The target is subunit F of the A-type ATP synthase from Methanococcales. The site is a largely helical surface rich in charged side chains, bordered by loops and a strand.

Target sequence: MRIGVVGDPDVVAGFRLAGLTDVYEVNSPEQAAKAIEELNSNSEIGLIITTERIGEKIRDAISSIKKVVVEVPDKNGPIVRENDPVKVLVRNAVGVDIK

Starting antibody Fv: VH: EVQLVESGGGLVQPGGSLRLSCAASGFTFSDHGMNWVRQAPGKGLEWVGEIRSKRYGYTTHYAESVKGRFTISRDDSKNSLYLQMNSLKTEDTAVYYCARLGFTDLSSSSGGTKYKPWGQGTTVTVSS VL: DIVMTQTPLSLSVTPGQPASISCKSSQSFDENDPFEGVNWVLQKPGQSPQRLIYENSYRASGVPDRFSGSGSGTDFTLKISRVEAEDVGVYYCMQTLQGVTFGQGTKLEIK

Backbone model:
């Protein structure tokens, strides 16, 4: 089972650095909705990650699919965090700590 | 078809309380953040506040003009949004609308609807 | 808080002529974030508000192509290429970046 990602260019770059390869860079709500549908139809993808901002923009598209979509905070400015921000995004996506 | 129907408006004295309701249909209500927007007679639109969906913990945010006096809540099992208004002031007199504001509607109009207006609103009058 | 300032506040247009409404925000929208944008709302006389434009330039379903939106940073514009009698009403710009803020409204009338 693989993880798919839909994000703006900055988010995508972060997930690529974390080692994810099924990553869709999107530049509009229409592109984001299409990417979600493509990942949903891919039998090798079991989990889809996107951001809260994108999720709110395309809520109807996400509501219409059955695969789990995890929505992580996108660019949260200099918020004090105890862990690497990229690791926090991945941890939220898979529900466990990644070391 | 998407419908949002506001109710519960009325005449109330300053310092009083009133509870508004919004009945939603035609979309997955539990997945959407919801907003209250008001319009005083002859004035422009003013955001009152929001309540986010269950996914985001039902968190609420309010305009400064109503913070501490108004409370937004929802019941996803009834597809209903609520606005509890306390310590009402004459400047709270307005038509109150519920709306989905944070999403981009990518769907085609169903049934030939030209524009998708908000609900009809419910009128609150705060007067001695 | 983000303030949205519209100009003009009132506009009287001969049918068939273009109209342009400006909206300026007190904070800059991120030009590199395609999901940050201004929305435009129309309230026709005696009617509830309805959204015309999403995300600067994306027309809502059923909105005629004579309506167009543009802008970035702090400056946003709604244009109507040929005003028709049915276009009368009050136009608001709206930000959803931090809470929600509306502009003051621009009343469009027919000469």
């Amino acid at each position: 089972m693989r993880i798919g990602v839909v994000g703006d260019p900055d988010v995508v770059a972060g997930f690529r650095l974390a080692g994810l390869t099924d990553v869709y860079e999107v530049n509009s709500p229409e592109q984001a909705a299409k990417a979600i549908e493509e990942l949903n139809s891919n039998s090798e993808i079991g989990l889809i990650i996107t951001t809260e901002r994108i999720g709110e923009k395309i809520r109807d598209a996400i509501s219409s699919i059955k695969k789990v979509v995890v929505e992580v905070p996108d660019k949260n400015g200099p918020i004090v965090r105890e862990n690497d921000p990229v690791k926090v995004l991945v941890r939220n996506a898979v529900g466990v700590d990644i070391k | 078809e998407v419908q949002l129907v506001e109710s519960g408006g009325g005449l109330v004295q300053p310092g009083g309380s009133l509870r508004l309701s919004c009945a939603a249909s035609g979309f997955t209500f539990s997945d959407h953040g919801m907003n209250w927007v008001r319009q005083a007679p002859g004035k422009g639109l003013e955001w009152v506040g929001e309540i986010r969906s269950k996914r985001y913990g039902y968190t609420t945010h309010y305009a400064e003009s109503v913070k501490g006096r108004f409370t937004i809540s929802r019941d996803d099992s009834k597809n209903s949004l609520y606005l509890q208004m306390n310590s009402l002031k004459t400047e709270d007199t307005a038509v109150y609308y519920c709306a989905r504001l944070g999403f981009t509607d990518l769907s085609s109009s169903s049934g030939g609807t030209k524009y998708k207006p908000w609900g009809q609103g419910t009128t609150v009058t705060v007067s001695s | 808080d983000i303030v949205m300032t519209q100009t003009p506040l009132s506009l009287s247009v001969t049918p068939g002529q273009p109209a342009s409404i400006s909206c300026k925000s007190s904070q800059s929208f991120d030009e590199n974030d395609p999901f940050e944008g201004v929305n435009w709302v129309l309230q026709k006389p005696g009617q509830s508000p309805q959204r015309l434009i999403y995300e600067n330039s994306y027309r809502a379903s059923g909105v005629p192509d004579r309506f167009s939106g543009s802008g970035s940073g702090t400056d946003f514009t709604l244009k109507i290429s040929r005003v028709e009698a049915e276009d009368v009403g009050v136009y608001y710009c709206m930000q959803t970046l931090q809470g929600v803020t509306f502009g003051q409204g621009t009343k469009l009338e027919i000469k």

The site includes the target's Val26 to Ala33, much of Glu52 to Ser63, and the strand Val69 to Glu71. Binder residues are marked HC (heavy chain) or LC (light chain), and numbering is sequential along each chain. All structures here are computer models, and every effect on binding is predicted from them, not measured.

## Variant 1: HC Phe103Thr

Would ordering HC Phe103Thr give me a better binder than I have now? Yes, a better one is predicted. In CDR-H3, the phenylalanine rests against target Asp60. Threonine instead hydrogen-bonds to the backbone of target Lys57 and Arg59, and its own backbone pairs with that of target Glu56. A small polar residue probably lets the loop sit closer to the helix. Although LC Asp30 loses its salt bridge to target Lys75, this variant becomes the parent sequence.

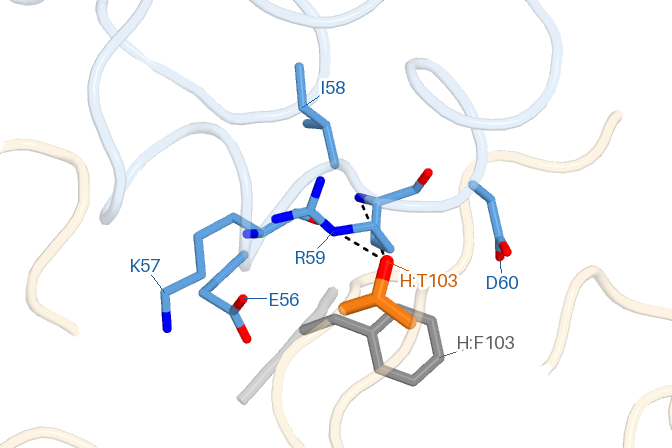
HC Phe103Thr, with the old side chain in gray, the new one in orange and target Glu56 to Asp60 in blue. Dashes in these pictures mark polar contacts in a single prediction; the text goes by what most predictions agree on, which may be fewer bonds.

## Variant 2: HC Tyr56Ala

Can HC Tyr56Ala out-bind the parent sequence? No, it is predicted to fall short. This CDR-H2 tyrosine lies against target Glu52 and Glu56 and hydrogen-bonds to target Arg59 and Glu71. Alanine, lacking both ring and hydroxyl, keeps none of these contacts.

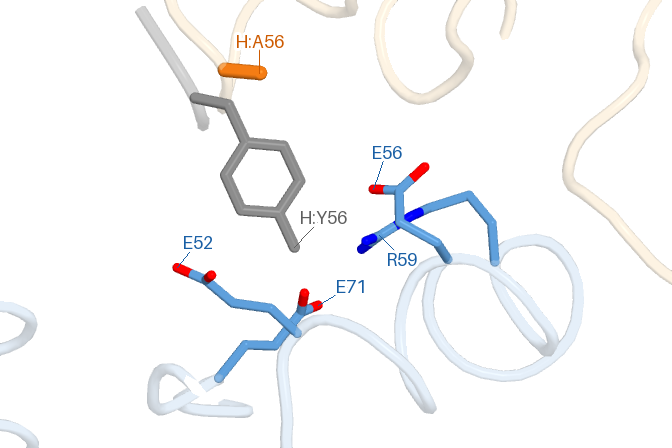
HC Tyr56Ala beside target Glu52, Glu56, Arg59 and Glu71.

## Variant 3: HC Tyr56Pro

If the parent sequence acquires HC Tyr56Pro, which way does binding move? Downward, the prediction says. Proline also gives up the tyrosine's contacts, and neighbouring HC Arg55 loses its hydrogen bond to the backbone of target Val69. Its rigid ring may reshape the loop as well.

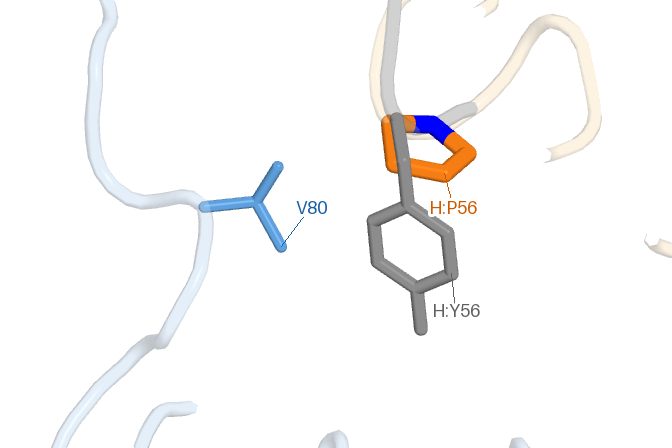
HC Tyr56Pro near target Val80, with the old binder laid onto the new pose.

## Variant 4: HC His32Trp

Would HC His32Trp give me a better binder? No, a worse one is expected. In CDR-H1, histidine leans on target Arg59 and hydrogen-bonds to target Asp60. Tryptophan touches both but drops the hydrogen bond, and the salt bridge from HC Arg100 to target Asp60 disappears. The larger ring seems to disturb this polar cluster.

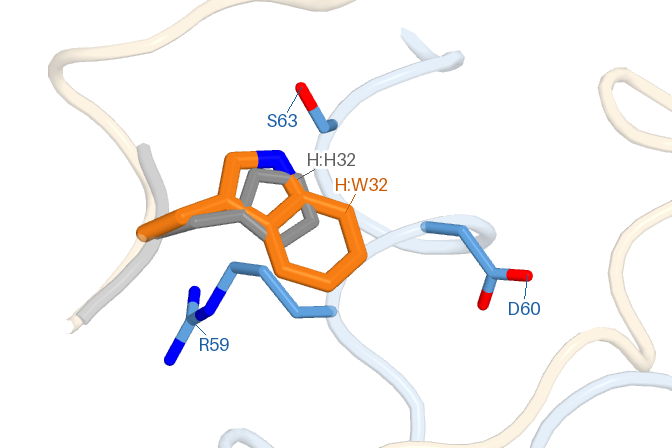
HC His32Trp with target Arg59, Asp60 and Ser63.

## Variant 5: HC Gly33Arg

Can HC Gly33Arg out-bind the parent sequence? Yes, in the model it can. Glycine makes no lasting contact from this CDR-H1 position, whereas arginine reaches target Glu56 and forms a salt bridge. The charge pair apparently outweighs losses elsewhere, including hydrogen bonds from HC Tyr56 and HC Thr103 to target Arg59. The substitution is carried forward.

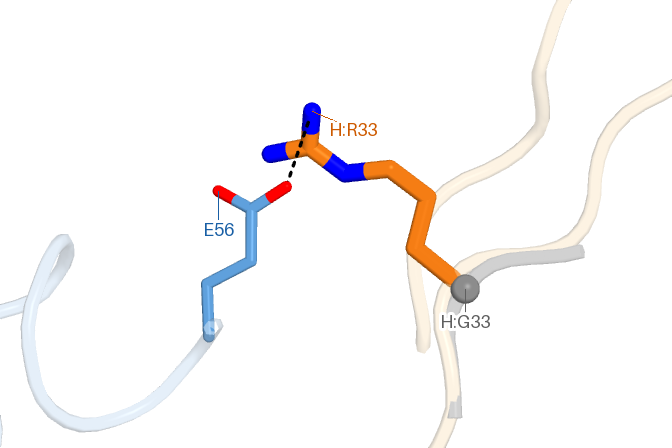
HC Gly33Arg beside target Glu56.

## Variant 6: LC Phe35Arg

Which way does binding move with LC Phe35Arg? Sharply downward, by prediction. This CDR-L1 phenylalanine nestles among target Asp8, Val26, Ser28, Pro29, Ala32 and Ile54, a substantially nonpolar patch. Arginine finds a salt bridge with target Asp74, but leaves the patch and brings positive charge close to target Arg53, which loses its salt bridge to LC Glu36. Lost packing and repulsion probably both contribute.

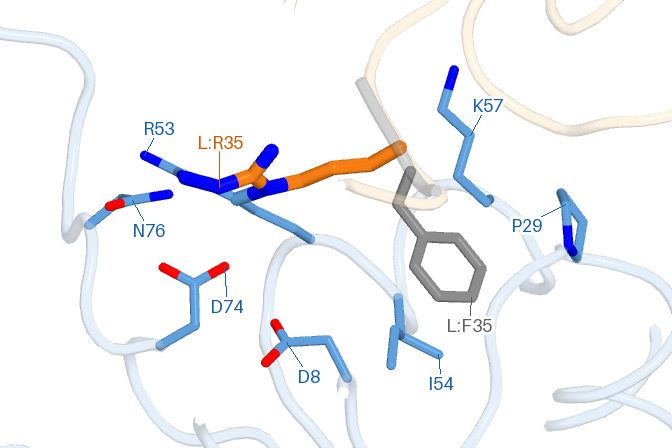
LC Phe35Arg among target residues including Pro29, Arg53, Ile54 and Asp74.

## Variant 7: LC Phe35Val

Would ordering LC Phe35Val get me a better binder? No, it is predicted to be worse. Valine touches target Arg53, Ile54 and Lys57, but not the ring's partners Val26, Ser28, Pro29 and Ala32. Being hydrophobic appears insufficient without the reach to cover the patch.

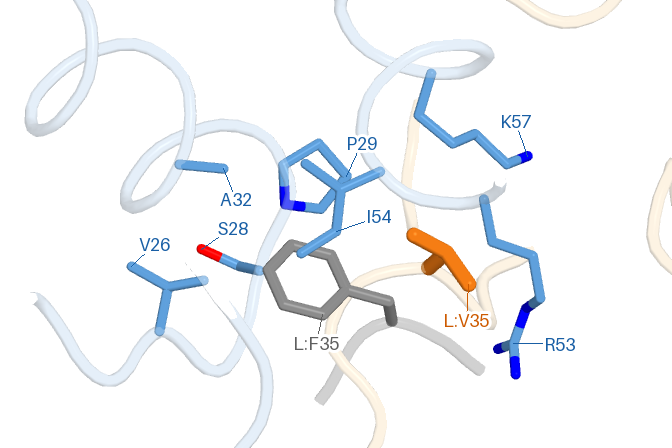
LC Phe35Val with target Val26, Ser28, Pro29, Ala32, Arg53, Ile54 and Lys57.

## Variant 8: LC Phe35Trp

Can LC Phe35Trp beat the parent sequence? No, its computed binding falls short. Tryptophan covers most of the same patch and adds target Asn27 and Lys57, but adjacent LC Pro34 loses contact with target Asp8 and Asn27. The bigger ring may fit only by displacing its own loop.

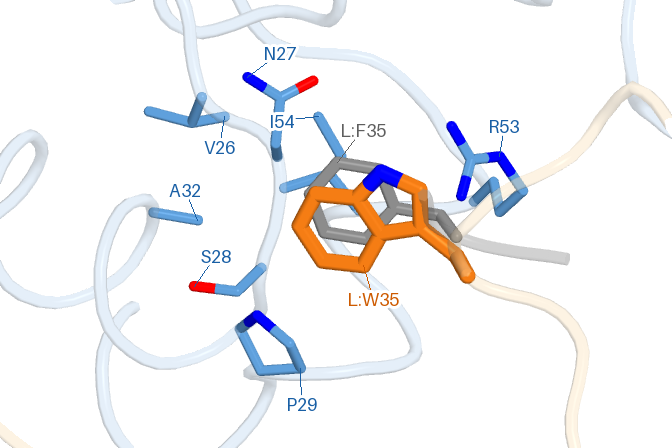
LC Phe35Trp beside target Val26 to Pro29, Ala32, Arg53 and Ile54.

## Variant 9: HC Arg100Tyr

If the parent sequence takes on HC Arg100Tyr, where does binding go? Far downward, according to the prediction. This CDR-H3 arginine forms a salt bridge with target Asp60, which neutral tyrosine cannot reproduce. The variant cannot be placed reliably on the target, so the lost charge pair is a plausible cause but the new contacts are unknown.

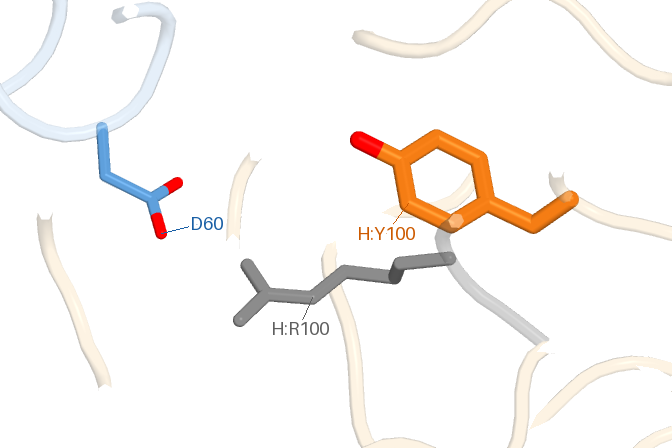
HC Arg100Tyr with target Asp60.

## Variant 10: HC Ser108Asn

Would HC Ser108Asn give me a better binder? No, a roughly equivalent one is predicted. Neither serine nor asparagine holds a contact with the target from this part of CDR-H3, which may explain the indifference. The parent sequence keeps serine.

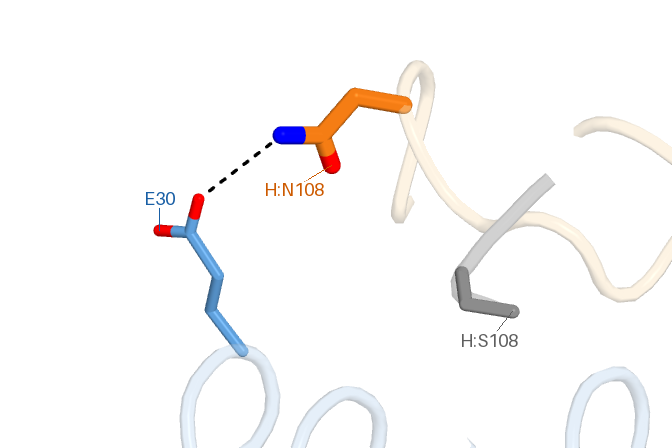
HC Ser108Asn near target Glu30, with the old binder overlaid on the new pose.

## Variant 11: HC Lys114Arg

Can HC Lys114Arg out-bind the parent sequence? No, the prediction is a tie. The substitution preserves positive charge at a CDR-H3 position where neither residue steadily engages the target, and lysine stays.

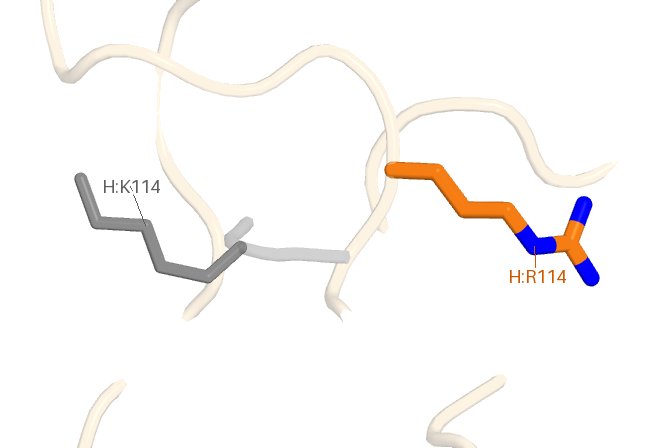
HC Lys114Arg, with the old binder laid onto the new pose and no target residue close enough to draw.

## Variant 12: HC His32Arg

In which direction does HC His32Arg move binding? Steeply downward, in the model. Arginine still lies against target Arg59 and replaces histidine's hydrogen bond to target Asp60 with a salt bridge. Meanwhile HC Arg55 loses its hydrogen bond to target Val69, and LC Pro34 and LC Phe35 part from target Asp8. These contacts do not readily explain so large a drop, though crowding positive charge near target Arg59 and HC Arg100 may contribute.

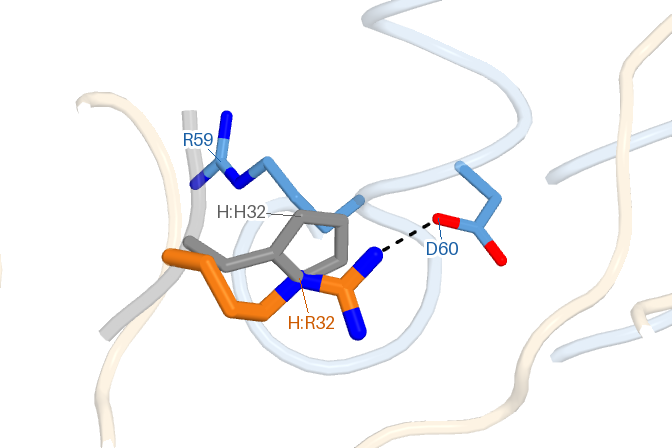
HC His32Arg beside target Arg59 and Asp60.

## Variant 13: HC Gly102Tyr

Would ordering HC Gly102Tyr give me a better binder? Yes, that is the prediction. Like the glycine, tyrosine only grazes target Glu56 and Lys57, so its own contacts do not explain the gain. Its effect may be indirect, perhaps through steadying CDR-H3: HC Thr103 regains backbone pairing with target Glu56, and LC Phe35 again meets target Arg53. Tyrosine joins the parent sequence.

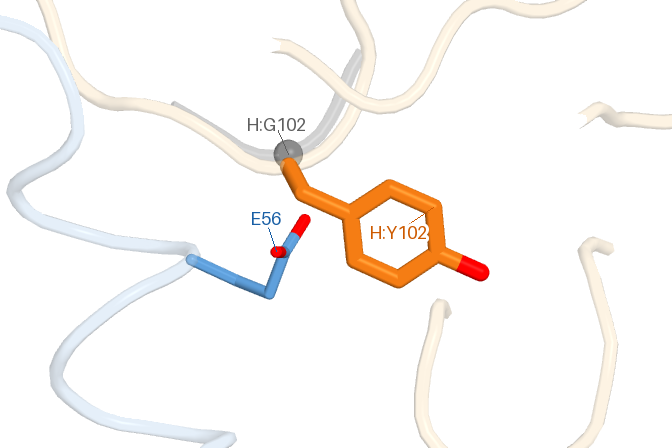
HC Gly102Tyr with target Glu56.

## Variant 14: HC Arg55Ile

Can HC Arg55Ile outdo the parent sequence? No, their predicted binding is about level. This CDR-H2 arginine forms a salt bridge with target Glu71 and hydrogen-bonds to the backbone of target Val69, but also sits near positively charged target Arg59. Isoleucine has no lasting contact, so lost attraction and relieved repulsion may cancel. Arginine is retained.

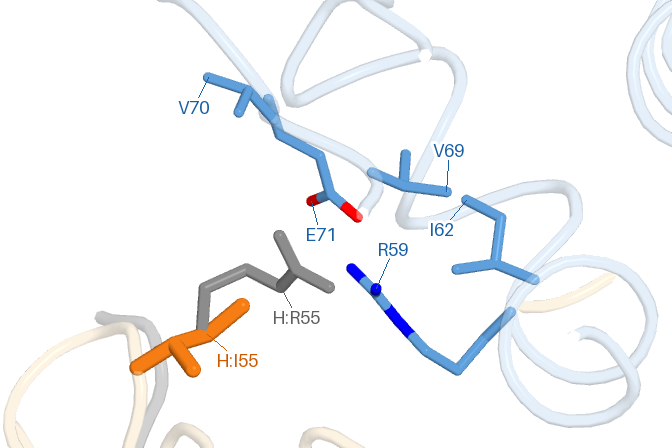
HC Arg55Ile near target Arg59, Ile62 and Val69 to Glu71.

## Variant 15: LC Glu36Asp

If the parent sequence acquires LC Glu36Asp, where does binding move? Probably nowhere; the prediction stays flat. The shorter acid in CDR-L1 no longer lies along target Arg53 but keeps the salt bridge to it, suggesting that either length serves. Glutamate stays.

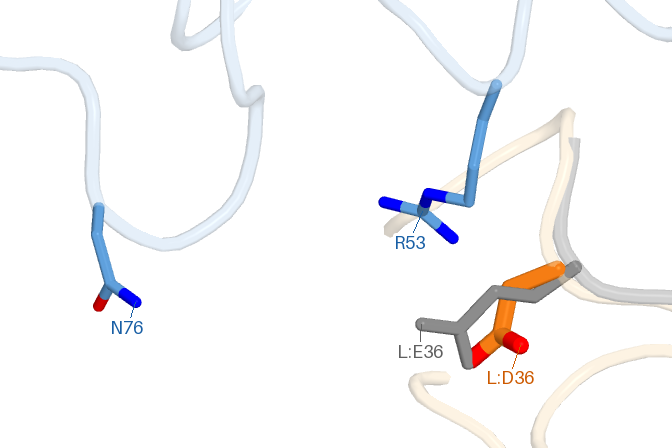
LC Glu36Asp beside target Arg53 and Asn76.

## Variant 16: LC Tyr58His

Would LC Tyr58His get me a better binder? No, a comparable one is expected. The CDR-L2 tyrosine rests on target Ser28, which histidine only brushes. That contact seems to contribute little, and the parent sequence is unchanged.

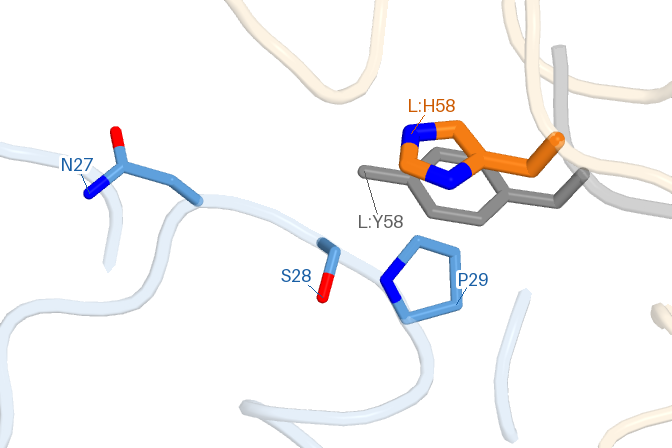
LC Tyr58His with target Asn27, Ser28 and Pro29.

## Variant 17: LC Tyr58Glu

Can LC Tyr58Glu out-bind the parent sequence? No, they tie in the model. Glutamate gives up the contact with target Ser28 and adds a negative charge at no evident cost, which suggests a tolerant position. Tyrosine remains.

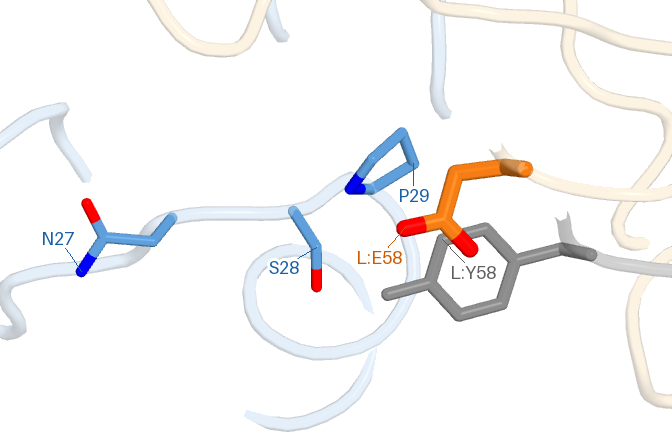
LC Tyr58Glu with target Asn27, Ser28 and Pro29.

## Variant 18: LC Phe35Gly

Which way does LC Phe35Gly send binding? Downward, by prediction. Without the ring, this position leaves the nonpolar patch and merely skims target Arg53 and Lys57. LC Pro34 picks up contacts with target Ser28 and Ile54, apparently not enough to compensate.

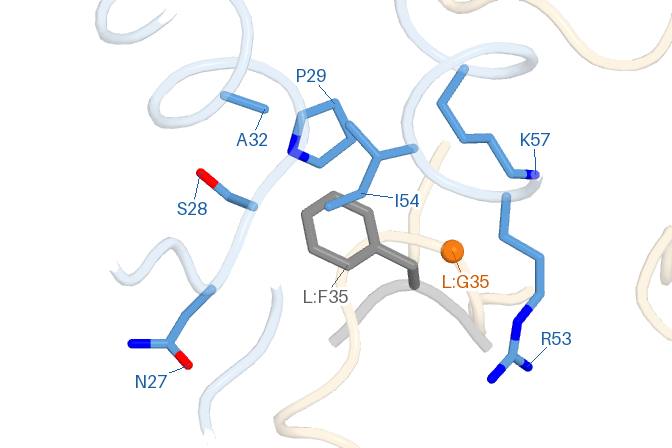
LC Phe35Gly among target Asn27 to Pro29, Ala32, Arg53, Ile54 and Lys57.

## What this target wants

The best design overall carries HC Phe103Thr, HC Gly33Arg and HC Gly102Tyr, and is predicted to bind far better than the start.

Final sequence: VH: EVQLVESGGGLVQPGGSLRLSCAASGFTFSDHRMNWVRQAPGKGLEWVGEIRSKRYGYTTHYAESVKGRFTISRDDSKNSLYLQMNSLKTEDTAVYYCARLYTTDLSSSSGGTKYKPWGQGTTVTVSS VL: DIVMTQTPLSLSVTPGQPASISCKSSQSFDENDPFEGVNWVLQKPGQSPQRLIYENSYRASGVPDRFSGSGSGTDFTLKISRVEAEDVGVYYCMQTLQGVTFGQGTKLEIK

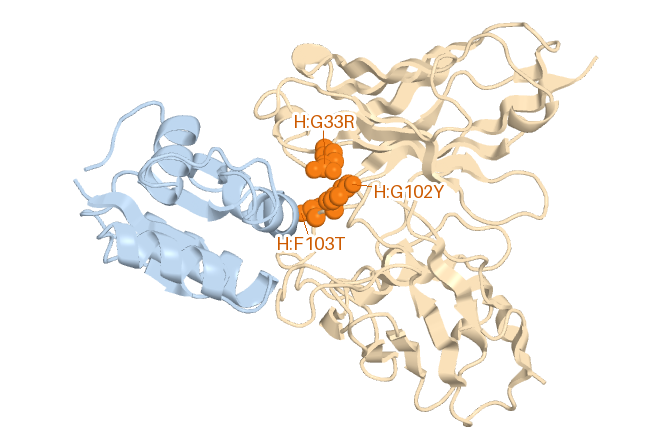
The whole final complex, with the target in pale blue, the binder in pale orange and side chains that differ from the start as orange spheres.

Along the target helix from Glu56 to Asp60, the predictions favor well-placed polar partners: HC Arg33 for target Glu56, HC Arg100 and HC His32 for target Asp60, and small HC Thr103 for the helix backbone. They also prefer tyrosine to glycine at HC 102, possibly for loop shape. Aromatic rings carry the flanks, with HC Tyr56 against target Glu52 and Glu71, and LC Phe35 on the patch around target Val26, Pro29, Ala32 and Ile54.

Either acid at LC 36 suits target Arg53, and the substitutions tried at HC 55, HC 108, HC 114 and LC 58 leave predicted binding about the same. The predictions argue against shrinking, enlarging or charging LC Phe35, removing the ring of HC Tyr56, or trading HC Arg100 for tyrosine. They also disfavor larger residues at HC 32, even one that offers a new salt bridge.